User: Which surface of the methyltransferase domain protein from Bacillota does this 63-residue minibinder cover?

Target: MIVNKISYKENAKILDIGVGSASLITKLAKSFTKASLVGIDYWGNDWEYSKQICETNAKYEGVADRIEFTQASASELPFSENEFDIVVSCLTFHEVKDEADKIKVLKEALRVLKKDGEFVFLDLFLDEKIFGKNDEFFNRISSLGISEIKVEKLEYIIKLTPILLHKKVLGNAMVIYGKK

Starting binder: MTEKERKEAVEKFEEELSKFAKDEESDKDRYKEIMEALPKVMKDPELREEYEEVFDLLEKLFR

Reply: It covers a hydrophobic patch with polar edges. The binder's third helix lies against target Leu91, Leu122, Leu154 and Leu170, while its first meets target Ile163 and the loop carrying His166, Lys168 and Val169. All structures and outcomes here are computed, not measured.

User: The first round mutates binder Leu17, which touches target Ile163 and Val169, to Met. Would swapping to this variant improve our hit?

Reply: No, it is a predicted setback. Met keeps Val169 but loses Ile163, so branched leucine probably fits better.

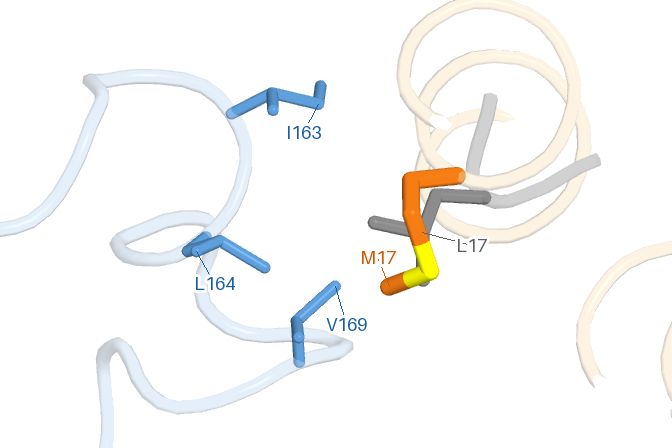
Leu17 to Met, with the old side chain gray, the new one orange, and target Ile163, Leu164 and Val169 blue. These views use one predicted model apiece and draw its polar contacts as dashes; the discussion ignores those that don't recur across predictions.

User: Next come Ala21 to Leu, Lys60 to Tyr and Leu61 to Val. Ala21 touches target His166, Lys60 hydrogen-bonds to the target backbone at Gly18 and Cys90, and Leu61 meets target Val169. Is this variant predicted to bind less well?

Reply: Yes, its predicted binding is far weaker. No reliable bound arrangement emerges, and no single mutation can be blamed.

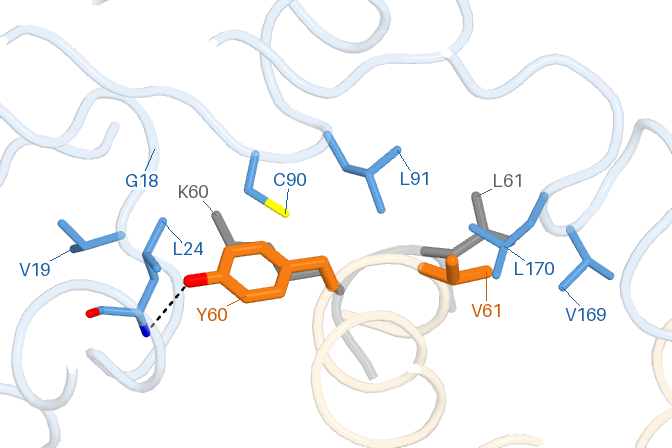
Lys60 to Tyr and Leu61 to Val, near target Gly18, Cys90, Leu91 and Val169.

User: Binder Phe20 rests on target Lys168 and Val169, its backbone hydrogen-bonding to Lys168. Give me a call on Phe20 to Trp: keep, cut, or indifferent?

Reply: Cut; predicted binding worsens. Trp holds Lys168 but loses Val169, perhaps because its larger ring fits the loop poorly.

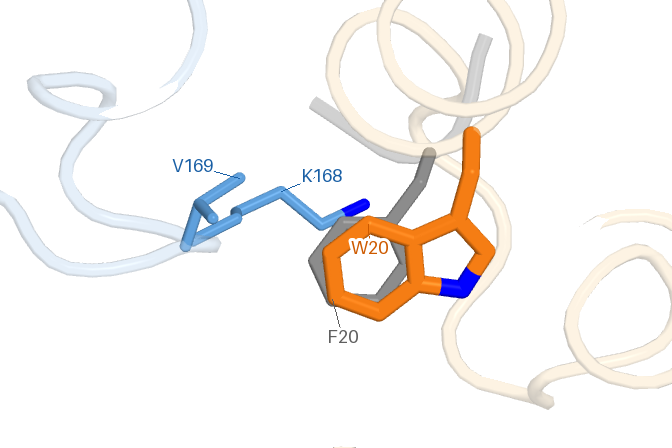
Phe20 to Trp, beside target Lys168 and Val169.

User: Now Ala21 to Val, Glu25 to Gly and Tyr51 to Asn. Only Ala21 has a steady partner, target His166. Would this variant be expected to lose grip?

Reply: No, its modelled grip tightens, making it the current lead. Val21 reaches target Ile163 as well as His166, and binder Asp23 trades its backbone hydrogen bond to target Lys168 for a salt bridge. Valine's extra nonpolar surface may help, but its effect is not isolated.

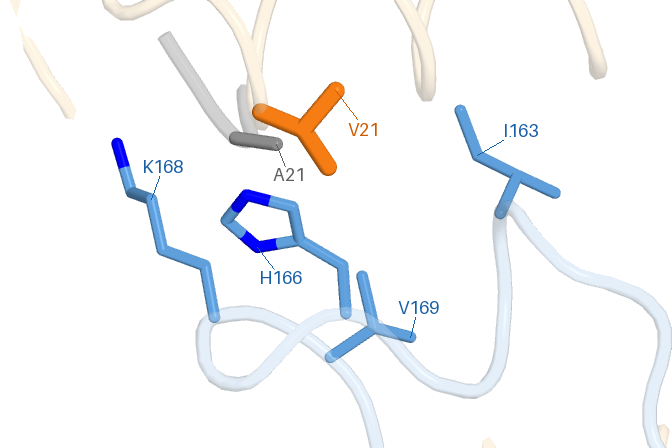
Ala21 to Val, near target Ile163 and His166.

User: Binder Leu17 still leans on target Ile163. Does Leu17 to Gly weaken the modelled interaction?

Reply: Yes, the predicted interaction is much weaker, with no dependable pose. Glycine removes the packing side chain and may also destabilize the first helix.

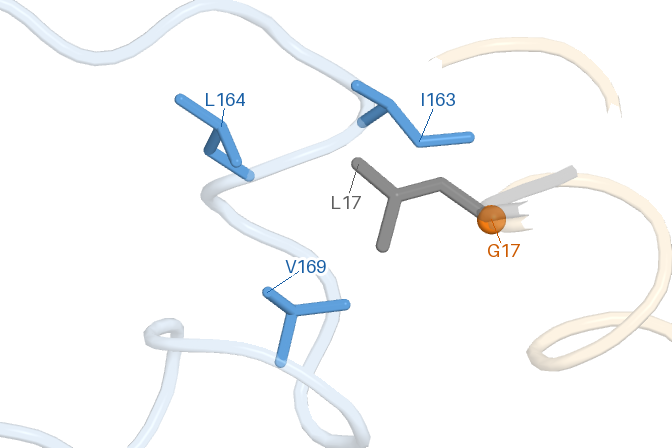
Leu17 to Gly, overlaid on the earlier pose beside target Ile163, Leu164 and Val169.

User: Binder Asp23 pairs with target Lys168, and binder Lys60 bonds to target Gly18 and Cys90. Would Asp23 to Ser plus Lys60 to Gln improve on the current lead?

Reply: Yes, an improvement is predicted, and both carry forward. Gln60 keeps those bonds, binder Ser23 bonds through its backbone to target Lys168, and binder Arg63 gains hydrogen bonds to target Leu91 and Thr92. A neutral amide may suit this backbone-lined spot better than a charge, though either mutation could be responsible.

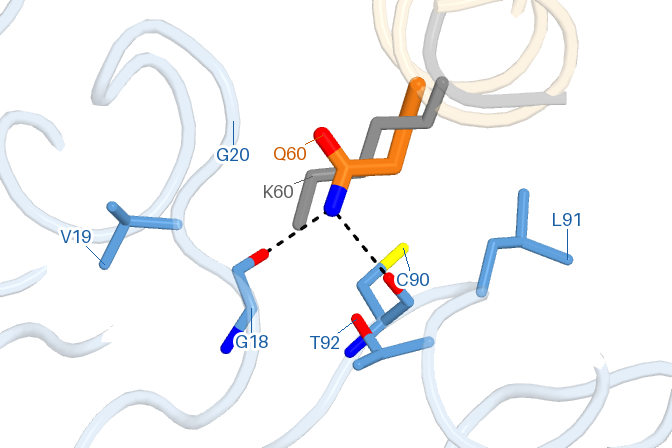
Lys60 to Gln, among target Gly18, Cys90, Leu91 and Thr92.

User: Take Phe20 to Asp with Leu58 to Tyr. Phe20 lies on the target's Lys168 loop, Leu58 on target Leu164. Is the variant expected to bind less well than the current lead?

Reply: Yes, it is expected to bind far less well. Neither new residue makes steady contact, and binder Val21 and Ser23 let go as the pose shifts. Losing two hydrophobic contacts together is a plausible cause.

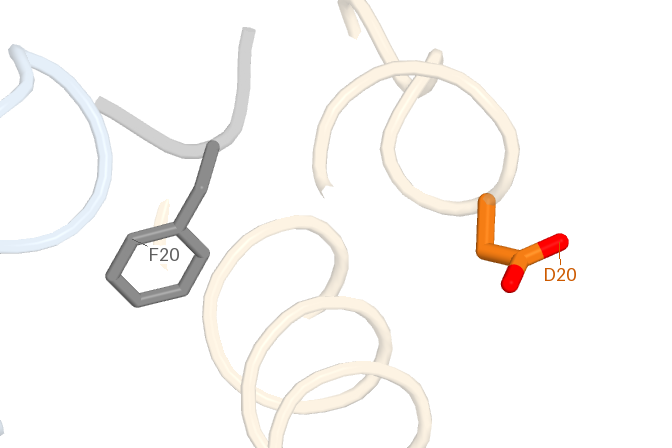
Phe20 to Asp, with the old binder overlaid on the new pose and no target residue near enough to draw.

User: Binder Leu61 sits against target Leu91 and Val169. What is your call on Leu61 to Asn?

Reply: Cut; computed binding worsens. Asn retains only Leu91, and a polar amide probably suits these greasy neighbours poorly.

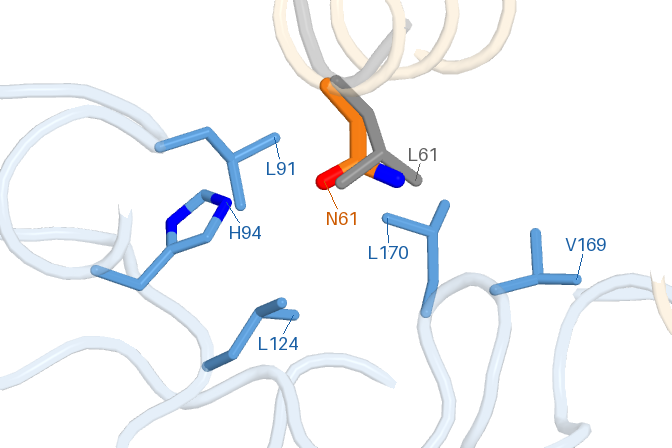
Leu61 to Asn, near target Leu91, Val169 and Leu170.

User: Binder Ser18 only grazes target Ile163. Would Ser18 to Leu loosen the modelled grip?

Reply: No, the predicted grip stays about the same, so Ser remains. Leu also just brushes Ile163, suggesting a peripheral position.

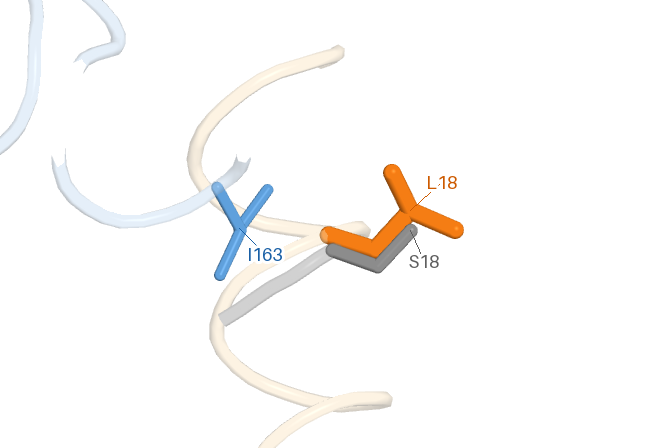
Ser18 to Leu, beside target Ile163.

User: Does Ser18 to Lys with Phe20 to Glu, changing the residues by target Ile163 and the Lys168 loop, weaken the predicted interaction?

Reply: No, the modelled interaction is essentially unaffected, and the current lead stands. Glu20 finds no steady partner, and binder Val21 and Ser23 disengage. New contacts from binder Val10 and Phe13 around target Thr161 may compensate.

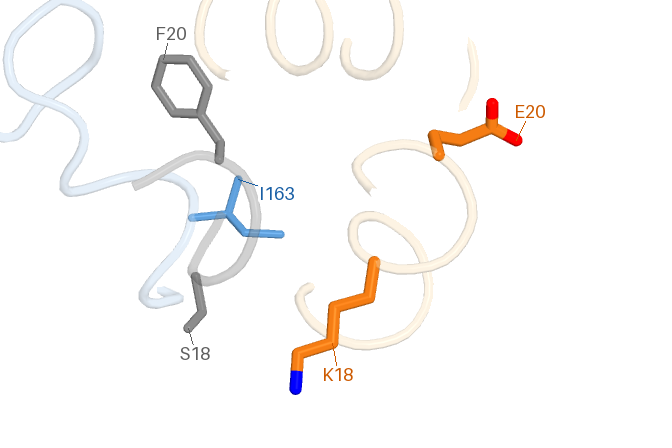
Phe20 to Glu and Ser18 to Lys near target Ile163, with the old binder overlaid on the new pose.

User: This round combines Phe20 to Leu, Val54 to Tyr and Leu58 to Met. Phe20 covers target Lys168 and Val169, Val54 skims target Ile158 to Leu160 and Leu164, and Leu58 touches that same Leu164. Would the swap improve our hit?

Reply: No, it is a large predicted setback. Tyr54 and Met58 both meet Leu164, but Leu20 has no steady contact and binder Leu57 loses target Leu91. The reshaped third helix may seat badly.

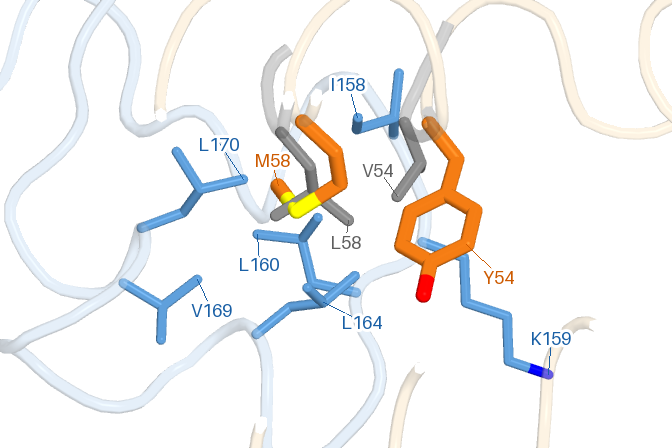
Leu58 to Met and Val54 to Tyr, near target Ile158, Leu164, Val169 and Leu170.

User: With Phe20 to Leu alone, on target Lys168 and Val169, is the design predicted to bind less well?

Reply: No, it is predicted to bind better, and this becomes the current lead. Leu20 touches only Lys168, without the backbone bond, while binder Leu58 regains target Leu170. A smaller side chain may let the helices settle. This also implicates the third-helix mutations in the previous round.

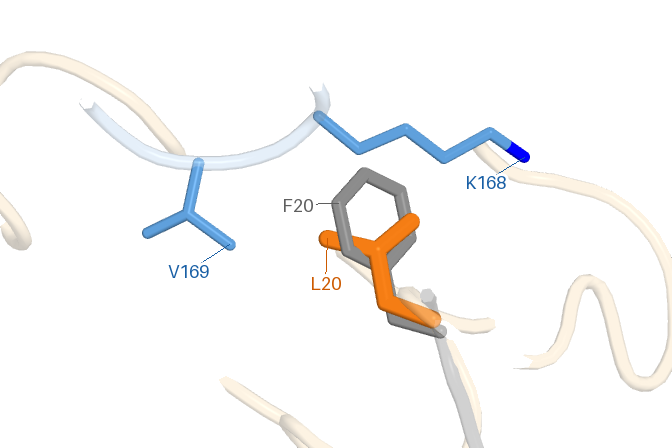
Phe20 to Leu, beside target Lys168 and Val169.

User: Binder Leu20 now rests on target Lys168. Leu20 to Tyr: keep, cut, or indifferent?

Reply: Cut; predicted binding worsens. Tyr adds hydrogen bonds with Lys168 and touches target Val169, but binder Asp27 loses its salt bridge to Lys168. Aromatic bulk may cost more than the new contacts return.

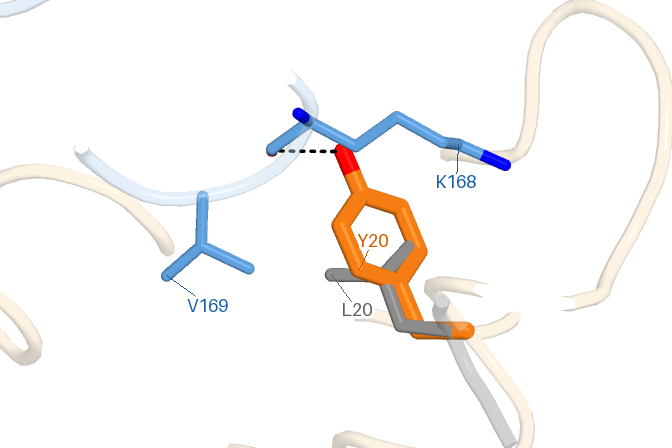
Leu20 to Tyr, beside target Lys168 and Val169.

User: Pair Leu20 to Tyr, at target Lys168, with Leu38 to Thr, where the second helix has no steady target contact. Would that be expected to lose grip?

Reply: Yes, the computed grip loosens greatly. Tyr20 again bonds to Lys168. The drop exceeds that of Tyr alone, perhaps because Leu38 supports the binder's own fold.

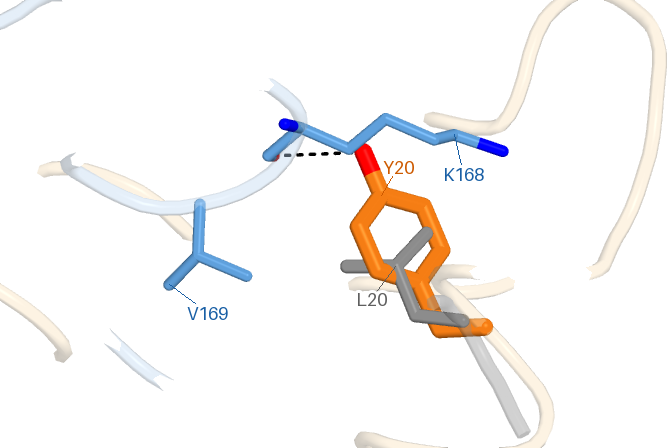
Leu20 to Tyr, with target Lys168 and Val169.

User: Does Ser18 to Lys alone, at the fringe of target Ile163, weaken the computed interaction?

Reply: No, it is predicted to be essentially unaffected, and Ser stays. Lys packs against Ile163, but this edge contact apparently adds little.

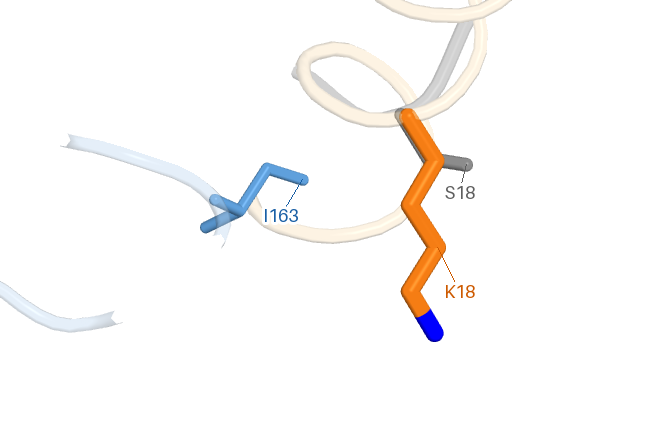
Ser18 to Lys, beside target Ile163.

User: Would Ser18 to Lys with Leu20 to Tyr, by target Ile163 and Lys168 respectively, improve on the current lead?

Reply: No, a setback is predicted. Lys18 only skims Ile163, Tyr20 bonds to Lys168, and binder Leu58 loses target Leu170. The single mutations point to tyrosine as the likely cause.

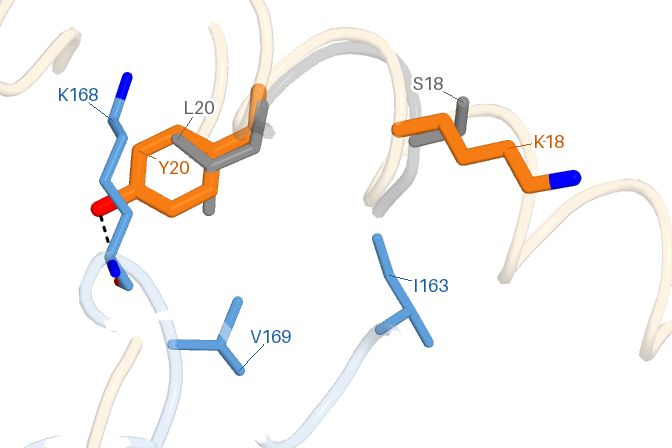
Leu20 to Tyr and Ser18 to Lys, near target Ile163, Lys168 and Val169.

User: Which design comes out best, and what does this target want?

Reply: The best carries Phe20 to Leu, Ala21 to Val, Asp23 to Ser, Glu25 to Gly, Tyr51 to Asn and Lys60 to Gln, and is predicted to bind far better than the start.

Final binder: MTEKERKEAVEKFEEELSKLVKSEGSDKDRYKEIMEALPKVMKDPELREENEEVFDLLEQLFR

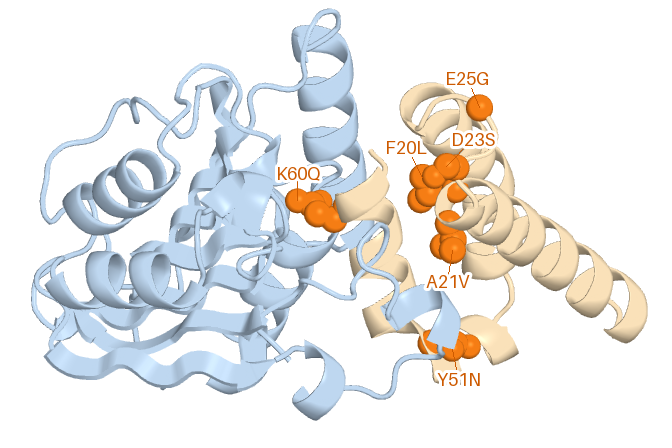
The final complex, with the target pale blue, the binder pale orange and the changed side chains as orange spheres.

The predictions favor an aliphatic centre, with binder Leu57, Leu58 and Leu61 on the target's leucine-rich patch and binder Leu17 on target Ile163. Along the target's His166 and Lys168, they favor modest hydrophobic side chains, Val21 and Leu20.

Polar contacts frame this centre. Binder Gln60 and Arg63 bond to the target backbone, binder Asp27 pairs with target Lys168, and binder Glu52 and Asp56 pair with target Lys27, though none is tested alone. Binder position 18 tolerates Ser, Leu or Lys.

The predictions argue against Met or Gly at binder position 17, aromatic rings at 20 and Asn at 61. Less certainly, they disfavor Thr at 38 and the pairing of Tyr at 54 with Met at 58.